Mutating an antibody Fv against a Chromatiales acyl carrier protein

Target, acyl carrier protein from Chromatiales: MNERDLETAVLRALERAAGGLGDRPIEPERPLAEQFDLDSDRFFAILARETGIDIPVAERAKLVTLSACLDYLSGDLSA

Starting Fv (each chain numbered sequentially; H: is heavy, L: is light, and target residues have no prefix): VH: EVQLVESGGGLVQPGGSLRLSCAASGFTSSNSDMHWVRQAPGKGLEWVGLINLSNGNTIYDPKFQDRATISADNSKNTAYLQMNSLRAEDTAVYYCARFVSYYRTYWGQGTLVTVSS VL: DIQMTQSPSSLSASVGDRVTITCRASRDIGIFLNWYQQKPGKAPKVLIYYANSLAEGVPSRFSGSGSGTDYTLTISSLQPEDFATYYCLQLDDDLATFGQGTKVEIK

Nothing here has been measured: all structures and effects on binding are computed predictions.

1. The mutation is H:S101R in CDR-H3, where the serine only grazes E7 and L70. With it in place, the binder is predicted to underperform the starting design, which remains the template (the best design so far). The arginine forms salt bridges with E3 and D71 and hydrogen bonds to S74 and the L70 backbone. These attractive-looking contacts do not explain the loss.

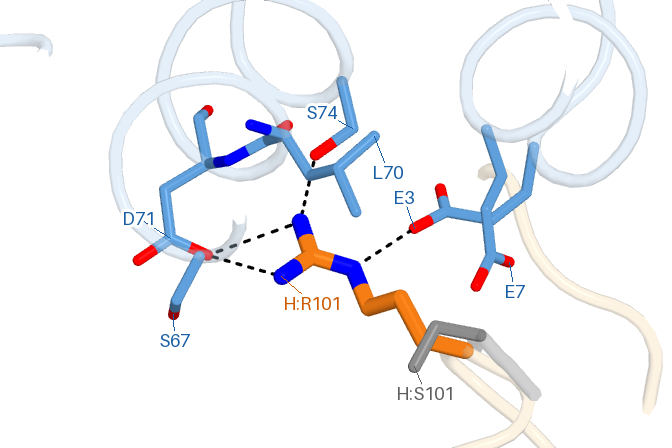
H:S101R is shown with the old side chain in gray, the new one in orange, and target residues including E3, L70, D71 and S74 in blue. Throughout, dashed lines are the polar contacts of just the one model drawn; only those that persist from model to model count as bonds in the text.

2. This mutant combines H:D33E (CDR-H1), L:N52Y (CDR-L2) and L:A96F (CDR-L3). Of the old residues, only L:N52 has a steady contact, a hydrogen bond to the D23 backbone. The result is a tighter predicted binder and becomes the template. H:E33 hydrogen-bonds to N2 and forms a salt bridge with R4, L:F96 rests against R4, and L:Y52 lies along D23, R24 and P25. L:D94 also gains a salt bridge to R4. Enclosing that arginine with acids and an aromatic ring plausibly helps, though no mutation is isolated.

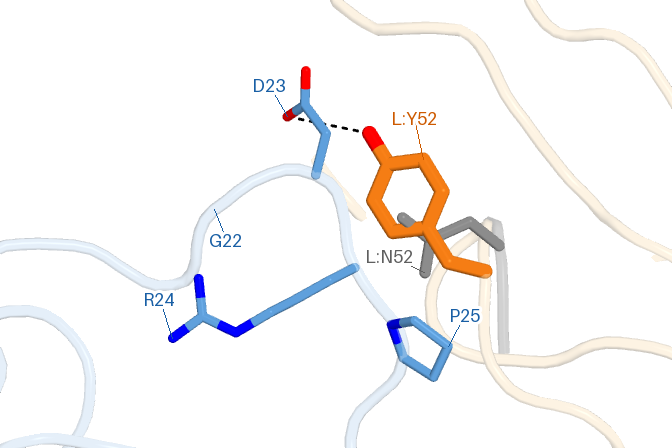
L:N52Y is shown beside target residues G22 to P25.

3. H:S101R comes with H:Y102W and L:L95P. H:S101 brushes E7; H:Y102 lies against R4 and E7 and hydrogen-bonds to E7 and T8; L:L95, in CDR-L3, has no lasting contact. The predicted effect on binding is unfavorable. The arginine reaches L70, D71 and S74, while the tryptophan keeps R4 and E7 but loses T8. That lost hydrogen bond may contribute, but H:S101R has already fared poorly alone.

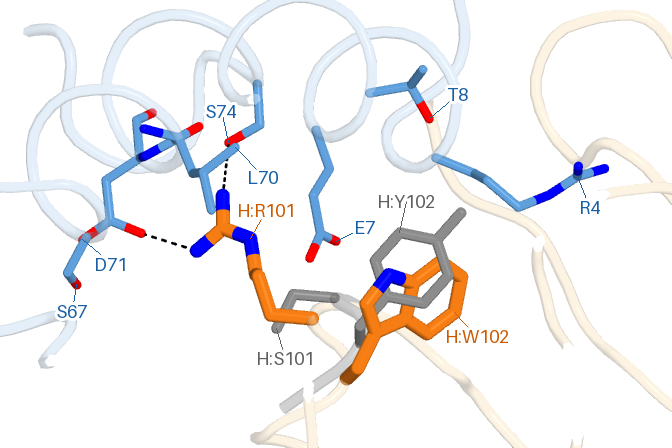
H:S101R and H:Y102W are shown with target residues including R4, E7, T8 and D71.

4. The mutations are H:N52Q (CDR-H2), L:Y52D and L:D93Y. H:N52 skims N2, L:D93 skims R4, and L:Y52 covers D23 to P25. For predicted binding, the set is very harmful, and the template stays. No reliable pose emerges, so the new contacts are unknown. Repulsion between L:D52 and D23 is one possibility.

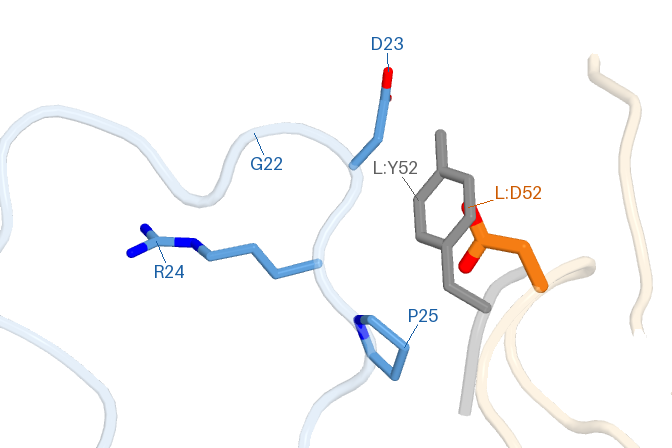
L:Y52D is shown with target residues G22 to P25.

5. Here H:T105L and L:L95P, at positions without steady target contact, join L:Y52N, which replaces the tyrosine lying along D23 to P25. These are expected to make the binder superior to the template, and all three are carried forward. L:N52 bonds to the D23 backbone again. Neither the leucine nor the proline engages the target, but H:F99 now meets R4, and H:Y103 gains L66 and S67. An indirect effect on loop shape is plausible.

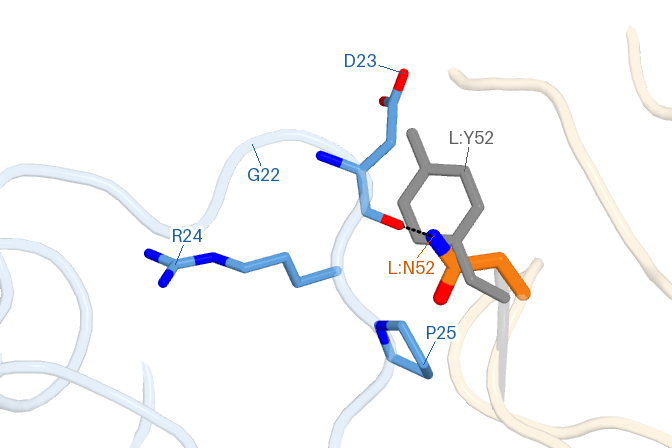
L:Y52N is shown next to target residues G22 to P25.

6. This mutant carries H:N31K, L:Y50K and L:D94W. H:N31 contacts E3 and the S74 backbone, L:Y50 bonds to E7 while nestling against L11, I26 and L66, and L:D94 pairs with R4. With these mutations in place, the modelled binder falls far short of the template. It docks differently, with H:K31 at D37, L:W94 at E15, R16 and G19, and L:K50 disengaged. Removing both an aromatic anchor and a salt bridge probably undermines the original pose.

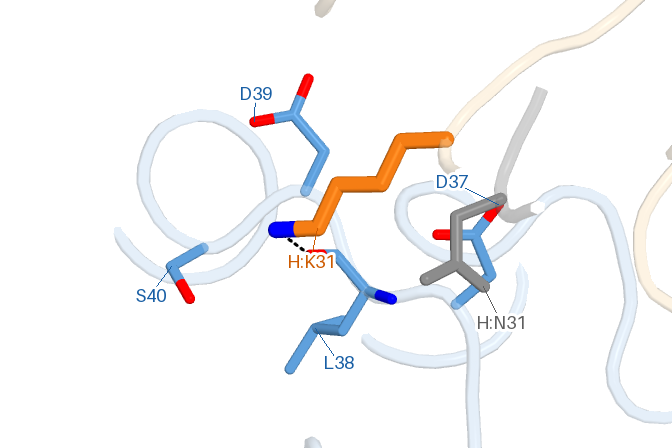
H:N31K is shown near target residues D37 to S40, with the old binder laid onto the new pose.

7. H:E33D, H:S101T and L:F32Y change, respectively, a salt-bridge partner of R4, the serine near E7 and L70, and a CDR-L1 ring against L11. The resulting binder is predicted to be far looser than the template. Yet the aspartate still pairs with R4, the threonine meets E7, and the tyrosine keeps L11. H:F99 loses R4, but the contacts hardly account for so large a drop from conservative substitutions.

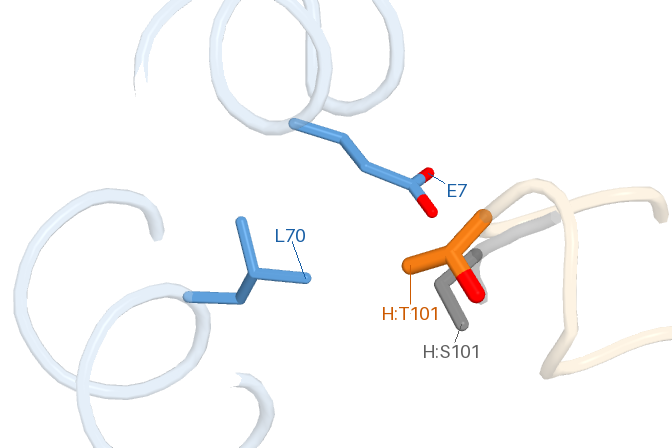
H:S101T is shown with target residues E7 and L70.

8. H:Y103L alone replaces a CDR-H3 tyrosine that covers P28, L66 and L70 and bonds to S67. The computed effect on binding is unfavorable. The pose shifts, the leucine ends up against E7 and L11, H:Y102 loses its packing against R4 and E7, and H:R104 loses its salt bridge to D71. Hydrophobicity alone apparently cannot replace the tyrosine's broad ring and hydroxyl.

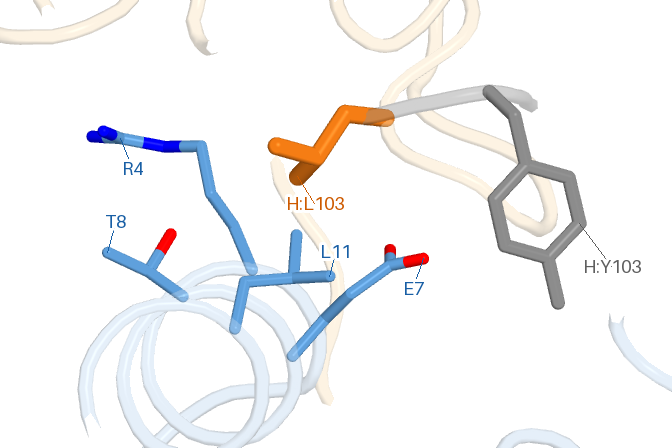
H:Y103L is shown with target residues R4, E7, T8 and L11, with the old binder laid onto the new pose.

9. The mutations are H:N31T, H:E33G and H:S101F. The asparagine touches E3 and S74, the glutamate pairs with R4, and the serine grazes E7 and L70. For predicted binding, the combination is strongly detrimental. The phenylalanine settles against E3, E7 and L70, but both CDR-H1 positions let go of the target. The added packing probably cannot repay the lost polar contacts.

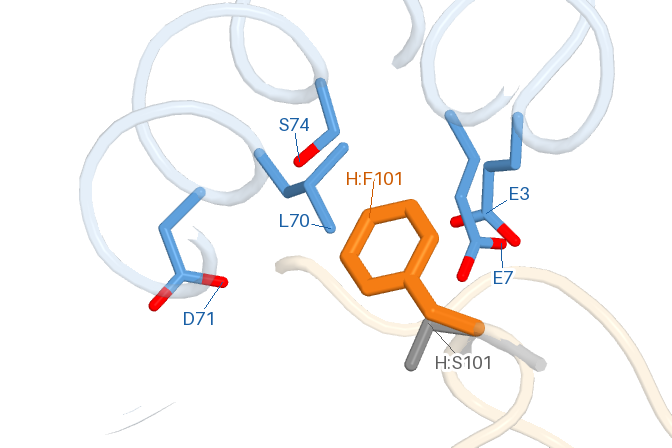
H:S101F is shown with target residues including E3, E7 and L70.

10. H:S101R is now made alone on the current template, where the serine still only brushes E7 and L70. It is predicted to make the binder superior, and this mutant becomes the template. The arginine pairs with D71, lies against L70 and bonds to its backbone. The pose shifts and the neighboring tyrosines trade roles: H:Y102 takes over P28, L66 and L70, while H:Y103 moves to R4, E7 and T8. The same mutation loses in mutant 1, so its value depends on the background, perhaps because the intervening mutations permit this rearrangement.

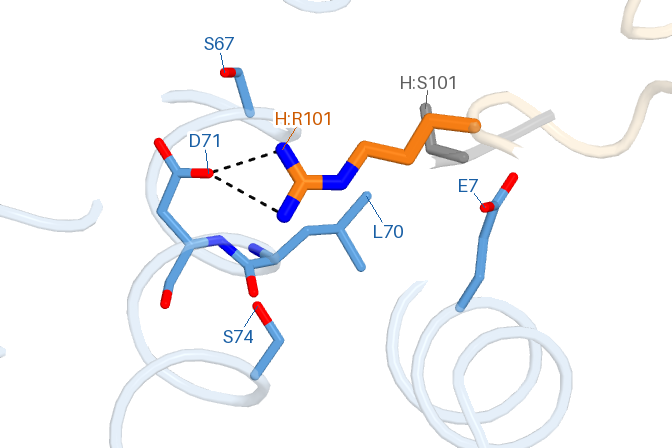
H:S101R is shown with target residues including L70, D71 and S74.

11. This mutant has H:Y102N, L:F32M and L:L91F. H:Y102 covers P28, L66 and L70, L:F32 touches L11, and L:L91 is at the edge of R4. With these in place, the binder is predicted to underperform the template badly. The methionine keeps L11 and L:F91 finds no steady partner, while H:N102 offers only a backbone hydrogen bond to E7. Losing the ring from the hydrophobic patch is a likely cause.

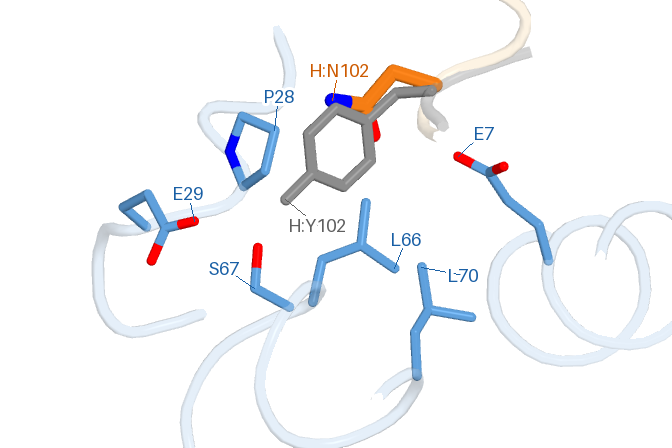
H:Y102N is shown with target residues including E7, P28, L66 and L70.

12. H:L50W, H:R101M and L:I31M alter a leucine just within reach of R4, the arginine at L70 and D71, and an isoleucine against L11 and L21. The result is a much looser predicted binder than the template. Its pose is too uncertain to read contacts from. Methionine cannot form the D71 salt bridge, and tryptophan may crowd R4, but both explanations are conjecture.

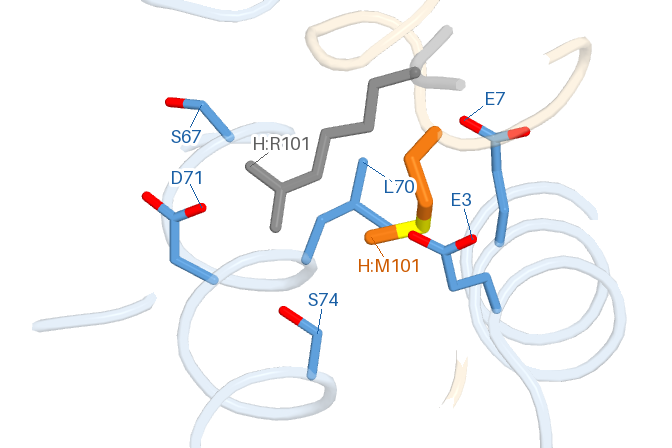
H:R101M is shown with target residues including E3, L70 and D71.

13. The mutations are H:S32Y, H:F99R and L:Y50W. H:S32 touches E3, H:F99 touches R4, and L:Y50 bonds to E7 amid L11, I26 and L66. The predicted effect on binding is highly unfavorable. H:Y32 loses E3, H:R99 sits against R4, and L:W50 keeps the hydrophobic contacts without the E7 bond. Both the adjacent positive charges and the missing hydroxyl could contribute.

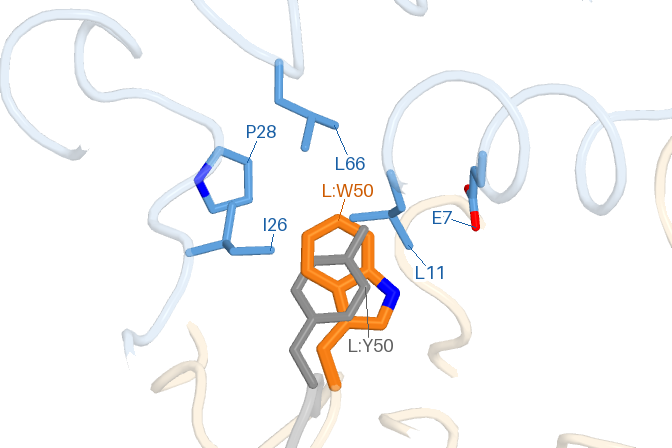
L:Y50W is shown with target residues including E7, L11, I26 and L66.

14. H:E33W comes with H:Y103K and L:L91D. H:E33 holds N2 and R4, H:Y103 contacts R4, E7 and T8, and L:L91 skims R4. For modelled binding, the set is very harmful. The tryptophan touches only N2, the lysine has no lasting contact, and the aspartate stays marginal to R4. The new acid seemingly cannot replace the salt bridge and ring taken from around R4.

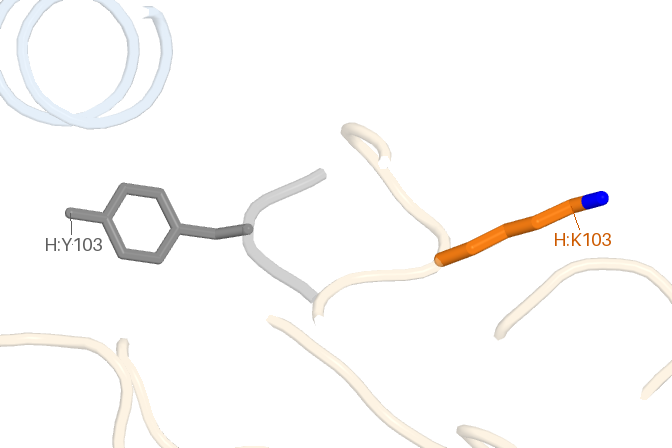
H:Y103K is shown with the old binder laid onto the new pose and no target residue close enough to draw.

15. H:E33D, H:N52D and H:R101S replace the glutamate at N2 and R4, an asparagine against N2, and the arginine at L70 and D71. They are expected to make the binder far inferior to the template. Neither aspartate holds the target, the serine scarcely reaches it, and H:Y102 slides back to R4 and E7 as the pose shifts. This fits the idea that H:R101 supports the rearranged loop, although the other mutations may share the blame.

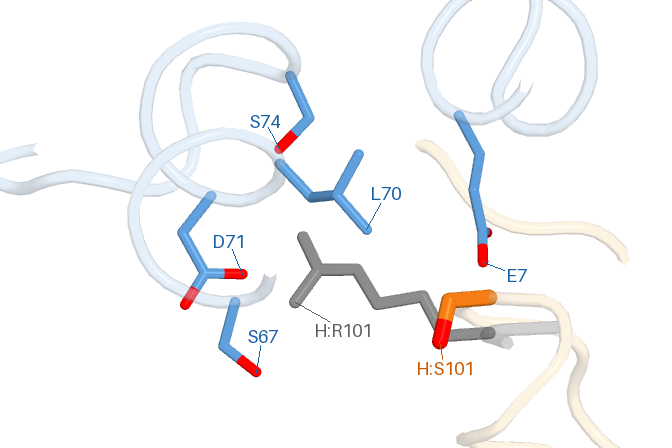
H:R101S is shown with target residues including E7, L70 and D71.

16. This mutant combines H:Y102W, H:Y103S and L:D94N. H:Y102 covers P28, L66 and L70, H:Y103 meets R4, E7 and T8, and L:D94 pairs with R4. With these in place, the binder is predicted to trail the template. The tryptophan still covers the patch, but the serine keeps only a backbone bond to E7, and the asparagine loses the salt bridge. A poorer enclosure of R4 is a plausible reason.

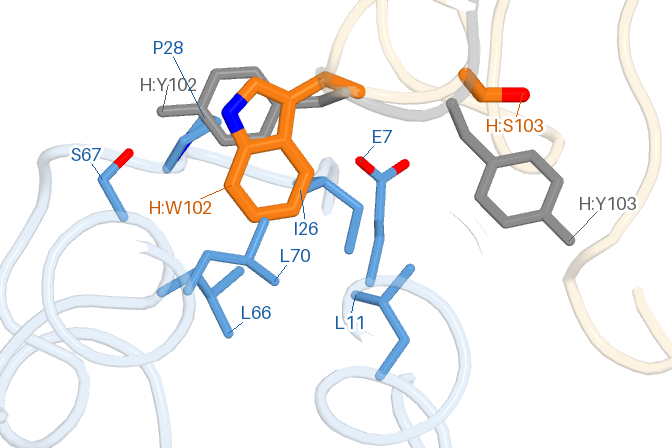
H:Y102W and H:Y103S are shown with target residues including E7, P28, L66 and L70.

17. L:S53W replaces a CDR-L2 serine that hydrogen-bonds to the I26 backbone. The result is a looser predicted binder, so the template stays. The tryptophan spreads over P25 to P28 but gives up that bond, and H:R101 loses its bond to the L70 backbone. A small hydrogen-bonding side chain seems to suit this target loop better than extra bulk.

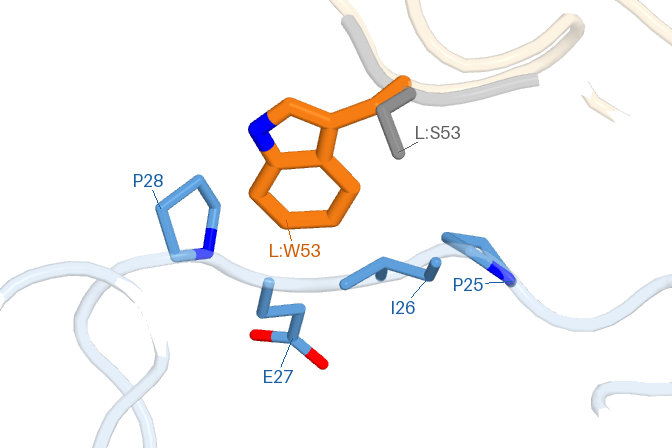
L:S53W is shown with target residues P25 to P28.

The best design overall is mutant 10, which carries H:D33E, H:S101R, H:T105L, L:L95P and L:A96F. It is predicted to bind far better than the starting Fv, with a confidently modelled interface.

Final sequence: VH: EVQLVESGGGLVQPGGSLRLSCAASGFTSSNSEMHWVRQAPGKGLEWVGLINLSNGNTIYDPKFQDRATISADNSKNTAYLQMNSLRAEDTAVYYCARFVRYYRLYWGQGTLVTVSS VL: DIQMTQSPSSLSASVGDRVTITCRASRDIGIFLNWYQQKPGKAPKVLIYYANSLAEGVPSRFSGSGSGTDYTLTISSLQPEDFATYYCLQLDDDPFTFGQGTKVEIK

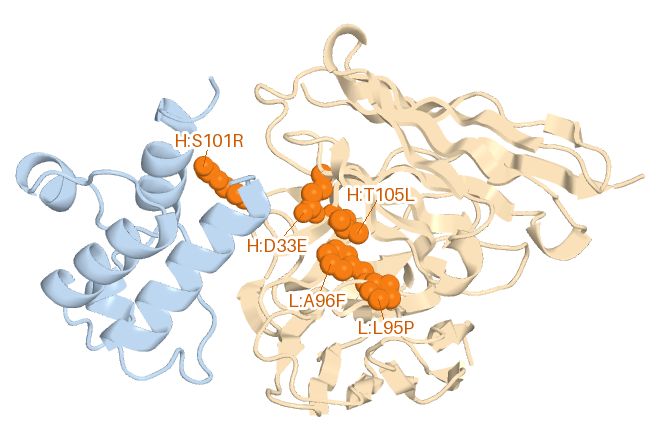
The whole final complex is shown with the target in pale blue, the binder in pale orange, and side chains that differ from the start as orange spheres.

The predictions favor a binder that surrounds R4 with acids (H:E33, L:D94) and aromatic rings (H:F99, H:Y103, L:F96). They also favor aromatic cover for the target's hydrophobic surface: H:Y102 over P28, L66 and L70, L:F32 at L11, and L:Y50 against L11, I26 and L66 with a hydrogen bond to E7. At the edges, small polar residues (H:N31, L:N52, L:S53) bond to the target's backbone. H:R101 supplies a salt bridge to D71, but comes out ahead only in the background holding the other four retained mutations.

The predictions argue against shortening or removing the acids near R4, putting positive charge beside it, swapping the interface tyrosines for nonaromatic residues, and trading a backbone hydrogen bond for bulk. Most of these lessons come from combined mutations, and only H:S101R, H:Y103L and L:S53W are tested alone.